# Nanobody variants against an antitoxin

Target, Antitoxin: MTVVYTRTGTPMGGKQSEALAYFRARAAAIKKNYGVEPEVKVRAGGPVGQVIMISRMKDLAEFEATKRRVIADTAEGKIPTAPDGVFASGEDALWLEL

Starting nanobody, numbered sequentially like the target: QVQLQESGGGSVQAGGSLKLSCAASGRPISEYLVGWFRQAPGQDREFVATILPAGRTHYADSVKGRFTISRDNAKNTGYLQMNSLKPEDTAVYYCAALDLRSRGFKDLYFYWGQGTQVTVSS

Modelled complex:
């Protein structure tokens, strides 16, 4: 059962370039370190400048193993964290493909 | 934060059955995605089964039709009924809970039990 993990950010006004730079850097680090290929997309309508990172994994075991490594590596400064003052809001979510 | 304790492991002959329990404390088990995973020596931990907060279940192909995941919210306990056991099912079985209620850029975190050994003899 494929699982999809999403991180969605709504930038502060005037911070769209910084928000996108963060998501691109985080996606690249995840690809480099874990072999998962996150996609980064910008929202065409609705809240202006909203950005999403989408990761696909083959099952919950791959999701757990990857997430455990990401948490540890982020605490060690190896994976980019969201810069202060760039985002008005954010949401992480897990989706299960049927 | 939830705490998990597995029980019900043991040794059985091939074709036999076992029922594993996952007793939760701290928070209601119904608020979590509950999963069973297993790890044989020298192998990566693999997915076995999950039950979502709304009650939908999913299984690994290797256990479909033989294993049944369930929970009893009143007892705050999850279960894995394992039927038609094979030597290949020999592993340490782990109960896990994932809190899906995270807000913001909070990484979703799994809570784990200590594991219970299942050994299936041919």
């Amino acid at each position: 059962m494929t699982v999809v993990y999403t991180r969605t950010g709504t930038p502060m006004g005037g911070k769209q370039s910084e928000a996108l730079a963060y998501f691109r850097a985080r996606a690249a680090a995840i690809k480099k370190n874990y072999g998962v290929e996150p996609e980064v997309k910008v929202r065409a309508g609705g809240p202006v400048g909203q950005v999403i990172m989408i990761s696909r994994m083959k099952d919950l075991a791959e999701f757990e193993a990857t997430k455990r490594r990401v948490i540890a590596d982020t605490a060690e400064g190896k994976i980019p964290t969201a810069p202060d003052g760039v985002f008005a809001s954010g949401e992480d979510a897990l989706w299960l493909e049927l | 934060q939830v705490q998990l304790q597995e029980s019900g492991g043991g040794s059985v002959q091939a074709g036999g059955s076992l029922k594993l329990s996952c007793a939760a404390s701290g928070r209601p088990i119904s608020e979590y995605l509950v999963g069973w995973f297993r790890q044989a020596p020298g192998q990566d931990r693999e997915f076995v089964a999950t039950i979502l907060p709304a009650g939908r279940t999913h299984y690994a192909d290797s256990v479909k039709g033989r294993f049944t995941i369930s929970r009893d919210n009143a007892k705050n306990t999850g279960y894995l009924q394992m039927n038609s056991l094979k030597p290949e099912d020999t592993a340490v079985y782990y109960c896990a809970a994932l809190d899906l209620r995270s807000r913001g850029f909070k990484d979703l975190y799994f809570y784990w039990g200590q594991g219970t050994q299942v050994t299936v003899s041919s």

All complexes here are computer models, and every binding outcome is a prediction drawn from them, not a measurement.

## 1. L98V/R101V

How do these CDR3 valines compare with the starting residues?

Result: Predicted binding is stronger, making this variant the incumbent. Binder Arg101 has no stable contact, whereas Val101 rests against target Glu91; Val98 remains peripheral. Binder residues 100 and 102 gain backbone hydrogen bonds to target Leu94 and Asp92. Valine favors extended backbones, so better strand pairing may be responsible.

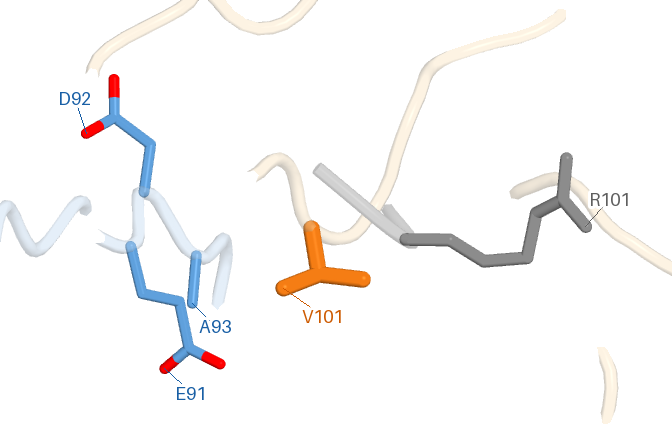
R101V near target Glu91, Asp92 and Ala93, with the old binder overlaid on the new pose (old side chain gray, new orange, target blue). These views use one predicted model apiece and draw its polar contacts as dashes; some don't hold up in repeat predictions, and the text doesn't count them.

## 2. D99E/F105L

What does D99E/F105L do in CDR3?

Result: Predicted binding is essentially unchanged, and the incumbent stays. Binder Glu99 loses aspartate's faint contact with target Leu94. Leu105 no longer reaches target Gly9 and Phe23, but retains phenylalanine's contacts with Arg7, Ala82, Phe87 and Gly90. A smaller hydrophobic group apparently suffices.

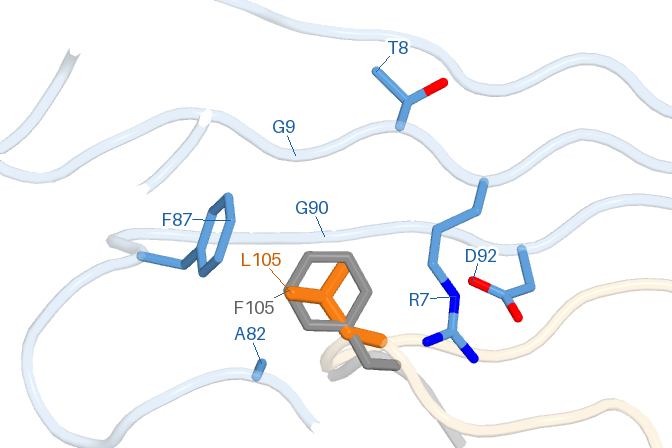
F105L beside target Arg7, Ala82, Phe87 and Gly90.

## 3. S102W/R103T

How does the CDR3 pair S102W/R103T fare?

Result: Modeled binding is far weaker. Binder Trp102 leans on target Asp92 without serine's backbone hydrogen bond. Thr103 forfeits arginine's salt bridge to target Glu91 and only grazes Gly90. Either loss could explain the drop.

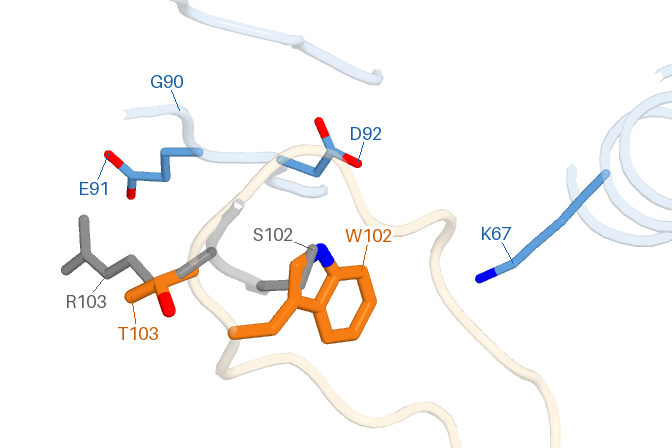
S102W/R103T near target Gly90, Glu91 and Asp92.

## 4. H58Y/G104R/F105Y

What follows from H58Y in CDR2 with G104R/F105Y in CDR3?

Result: The prediction is weaker binding. Binder Tyr58 adds target Leu96 to its Met1 contact, and Arg104 preserves the backbone bond to Gly90. Tyr105 hydrogen-bonds to the backbone of target Thr8 and Gly9, but loses Phe23 and the backbone bond to Arg7. Its hydroxyl may suit this largely nonpolar pocket poorly.

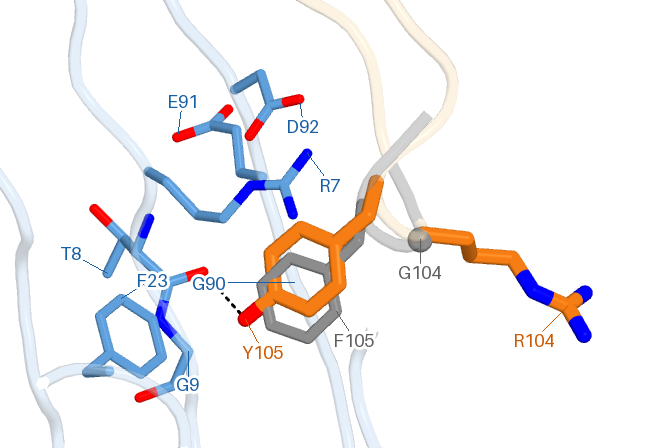
G104R/F105Y near target Arg7, Thr8, Gly9 and Phe23.

## 5. L33V/S102T

What happens with L33V in CDR1 and S102T in CDR3?

Result: Computed binding weakens. Binder Leu33 lies against target Leu60 and Leu96, while the shorter valine merely brushes Leu60 and Leu94. Thr102 retains the backbone bond to target Asp92, so lost hydrophobic reach is the likelier cause.

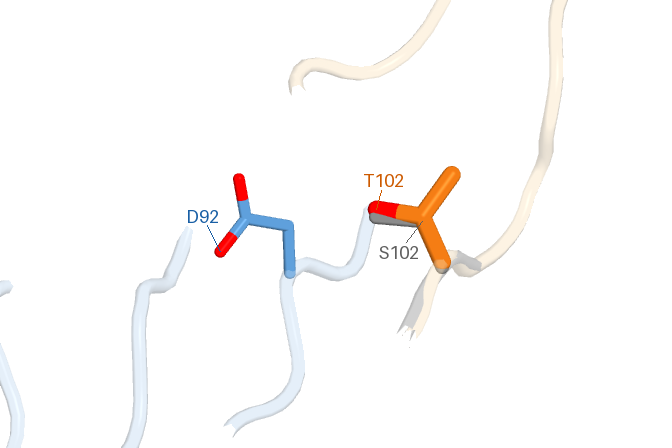
S102T beside target Asp92.

## 6. D99S/S102E

Does moving a negative charge along CDR3 with D99S/S102E matter?

Result: This variant is predicted to bind more weakly. Binder Ser99 loses a marginal contact with target Leu94, and Glu102 keeps the backbone bond to Asp92. The contacts offer little explanation, though repulsion from the acidic target Glu91 and Asp92 is conceivable.

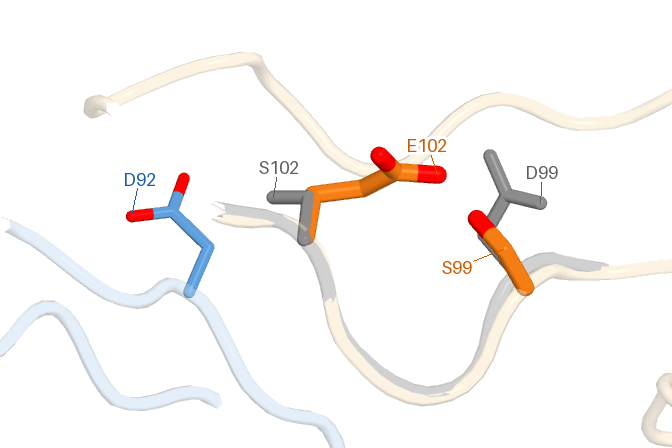
D99S/S102E, shown with target Asp92.

## 7. V98I/R103G/F105R

How does CDR3 respond to V98I/R103G/F105R?

Result: Predicted binding is much weaker. Binder Ile98 reaches target Leu60, but Gly103 cannot form the salt bridge to Glu91. Arg105 holds none of phenylalanine's contacts, plausibly because a cation is unwelcome among target Phe23, Phe87 and Arg7. Both variants replacing binder Arg103 fare badly, though neither isolates it.

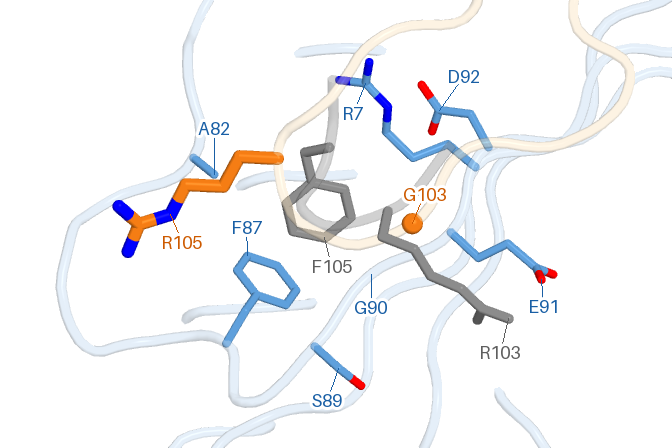
R103G/F105R near target Arg7, Phe87 and Glu91.

## 8. L52R/F110H

What is the effect of L52R in CDR2 with F110H in CDR3?

Result: Binding is predicted to be far weaker, and no reliable pose emerges. In the incumbent, binder Leu52 meets target Leu96, and Phe110 meets Phe63 and Glu64. More polar replacements could disrupt this packing, but their contacts cannot be assessed.

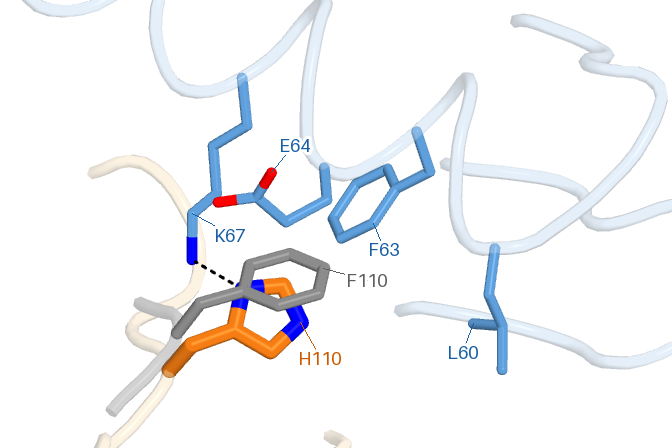
F110H near target Phe63, Glu64 and Lys67.

## 9. V98N/L100F/G104T

Where does V98N/L100F/G104T in CDR3 leave the design?

Result: The model gives weaker binding. Binder Asn98 remains peripheral, and residues 100 and 104 keep their backbone bonds to target Leu94 and Gly90. Binder Phe37 leaves target Leu60 and Ala61 for Glu64, which also gains a salt bridge from binder Arg45. This framework shift may be costly, but cannot be traced to one edit.

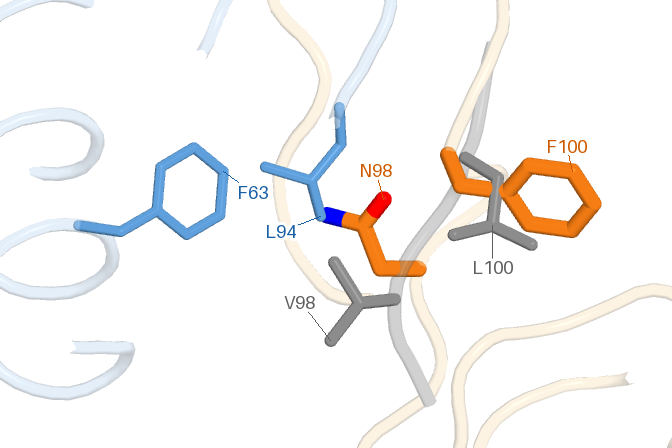
V98N/L100F near target Phe63 and Leu94.

## 10. F105L/F110V

What if F105L/F110V shrinks both CDR3 phenylalanines?

Result: Expected binding stays about level, leaving the incumbent in place. Binder Leu105 repeats its contacts from variant 2, while Val110 keeps target Glu64 but loses Phe63. Neither aromatic ring appears essential.

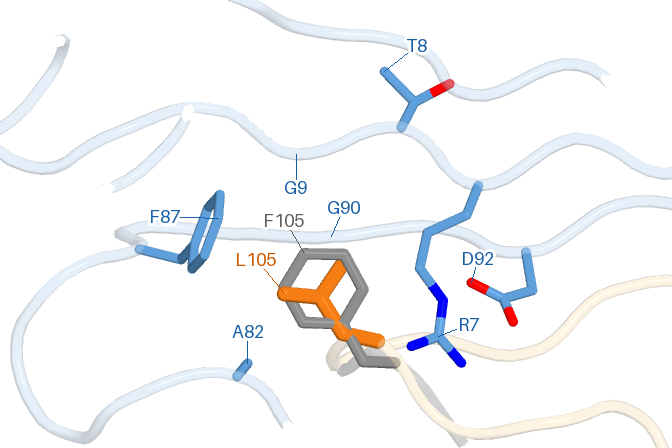
F105L near target Arg7, Ala82 and Phe87.

## 11. H58F/L100V

How does H58F in CDR2 perform with L100V in CDR3?

Result: Modeled binding is stronger, and this variant becomes the incumbent. Binder His58 touches only target Met1; phenylalanine also covers target Leu96 and Leu98, and binder Phe47 gains Met1. Val100 keeps the backbone bond to target Leu94. Fuller coverage of the hydrophobic chain ends probably helps, although valine may contribute.

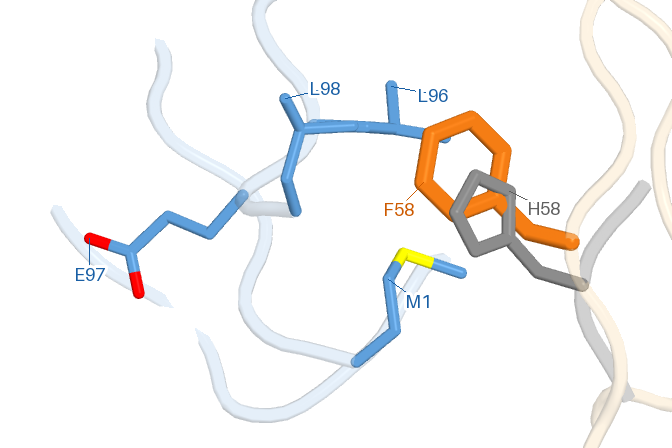
H58F beside target Met1, Leu96 and Leu98.

## 12. D107T/F110L

What does the CDR3 pair D107T/F110L change?

Result: Predicted binding becomes weaker. Binder Asp107 forms salt bridges with target Arg7, Arg26 and Lys67; neutral threonine offers only a hydrogen bond to Lys67 and packing against Ile71. Leu110 loses target Phe63. Since valine at 110 is tolerated in variant 10, uncompensated charge loss seems the likelier cause.

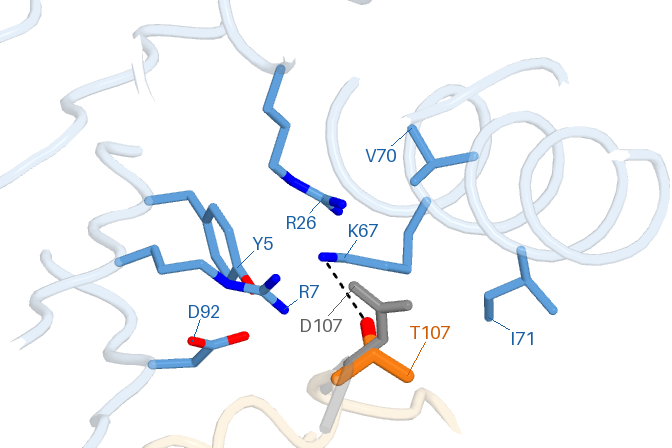
D107T near target Arg7, Arg26, Lys67 and Ile71.

## 13. D107P/L108S/F110S

How does D107P/L108S/F110S in CDR3 compare?

Result: There is little difference in predicted binding, so the incumbent stands. Binder Pro107 keeps target Ile71 but loses the salt bridges, and Ser108 abandons leucine's packing around Tyr5 and Phe63. Instead, Ser108 makes a backbone hydrogen bond to target Lys67, and Ser110 hydrogen-bonds to Glu64 and Lys67. These bonds, perhaps with proline's rigidity, may compensate.

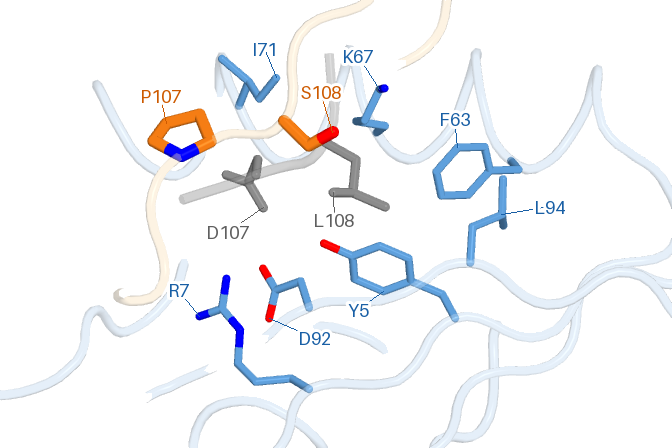
D107P/L108S near target Tyr5, Phe63, Lys67 and Ile71.

## 14. V101T/L108G

What comes of V101T/L108G in CDR3?

Result: Weaker binding is predicted. Binder Thr101 loses valine's contact with target Glu91. Gly108 gives up leucine's packing and only skims target Lys67 and Ile71. Backbone bonds to target Leu94 and Arg7 disappear while others form to Asp92 and Lys67, suggesting that a more flexible loop settles less favorably.

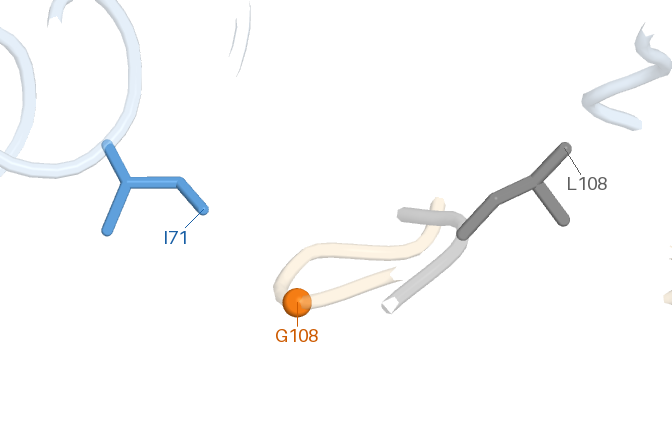
L108G near target Ile71, with the old binder overlaid on the new pose.

## 15. S102K/G104Q/D107E

How do the CDR3 edits S102K/G104Q/D107E fare together?

Result: The computed binding is stronger, giving a new incumbent. Binder Lys102 and Gln104 preserve the backbone bonds to target Asp92 and Gly90. Glu107 retains aspartate's salt bridges and remains near the like-charged target Asp92. Such similar contacts leave the gain unexplained, though lysine may complement the acidic strand and glutamate's length may improve charge pairing.

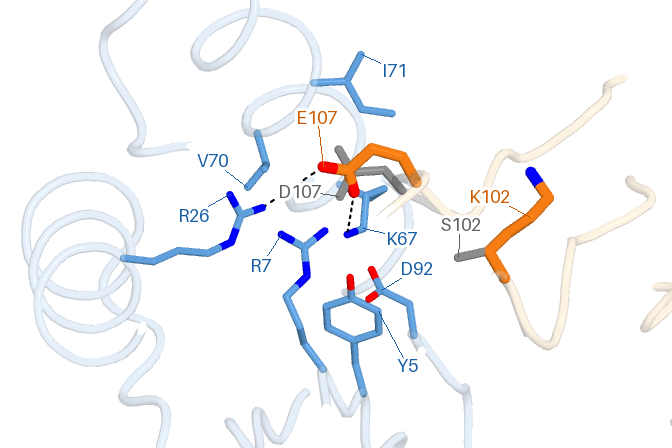
S102K/D107E near target Arg7, Arg26, Lys67 and Asp92.

## 16. T50S/F58L/L108M

What about T50S/F58L in CDR2 with L108M in CDR3?

Result: The prediction shifts to weaker binding. Binder Ser50 largely loses threonine's contact with target Leu60, and Leu58 falls short of target Leu98. Met108 keeps leucine's partners and adds target Leu94, but binder Val100 loses its backbone bond there. Thinner CDR2 packing and poorer strand pairing may both contribute.

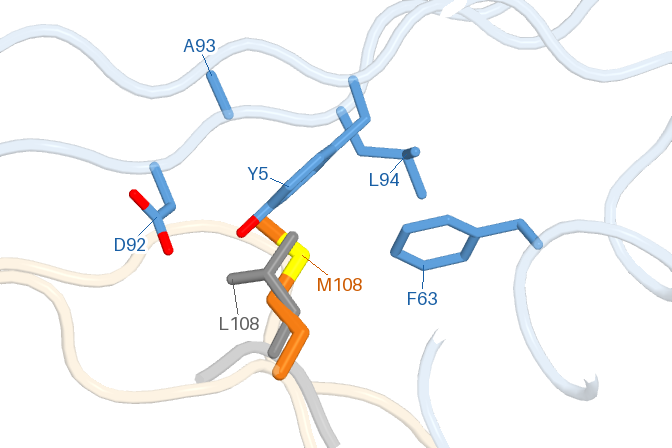
L108M near target Tyr5, Phe63 and Leu94.

## The final design

Variant 15 is the overall best, carrying H58F/L98V/L100V/R101V/S102K/G104Q/D107E. Its modeled interface is confident, and its predicted binding is far stronger than the starting nanobody's.

Final sequence: QVQLQESGGGSVQAGGSLKLSCAASGRPISEYLVGWFRQAPGQDREFVATILPAGRTFYADSVKGRFTISRDNAKNTGYLQMNSLKPEDTAVYYCAAVDVVKRQFKELYFYWGQGTQVTVSS

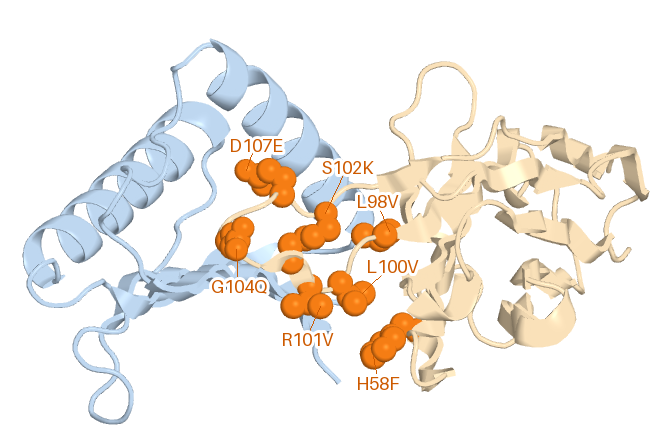
The final complex, with the target pale blue, the binder pale orange and altered side chains as orange spheres.

## What this target wants

The predictions favor a CDR3 whose residues 100, 102 and 104 pair through their backbones with target Leu94, Asp92 and Gly90. Valines at binder 100 and 101, Lys102 and Arg103 suit this stretch. Binder 105 works with phenylalanine or leucine in the pocket by target Phe87. An acid at 107 complements target Arg7, Arg26 and Lys67, while Leu108 and Phe110 cover target Phe63, although a proline and serine arrangement does about as well.

The models also favor hydrophobic coverage of target Met1, Leu60, Leu96 and Leu98, supplied by binder Leu33, Phe37, Phe47, Thr50, Leu52 and Phe58. They argue against shortening binder 33, 50 or 58, replacing Arg103, or placing arginine at 52, tryptophan or glutamate at 102, tyrosine or arginine at 105, or glycine at 108. Because every variant combines edits, these single-position preferences remain inferences.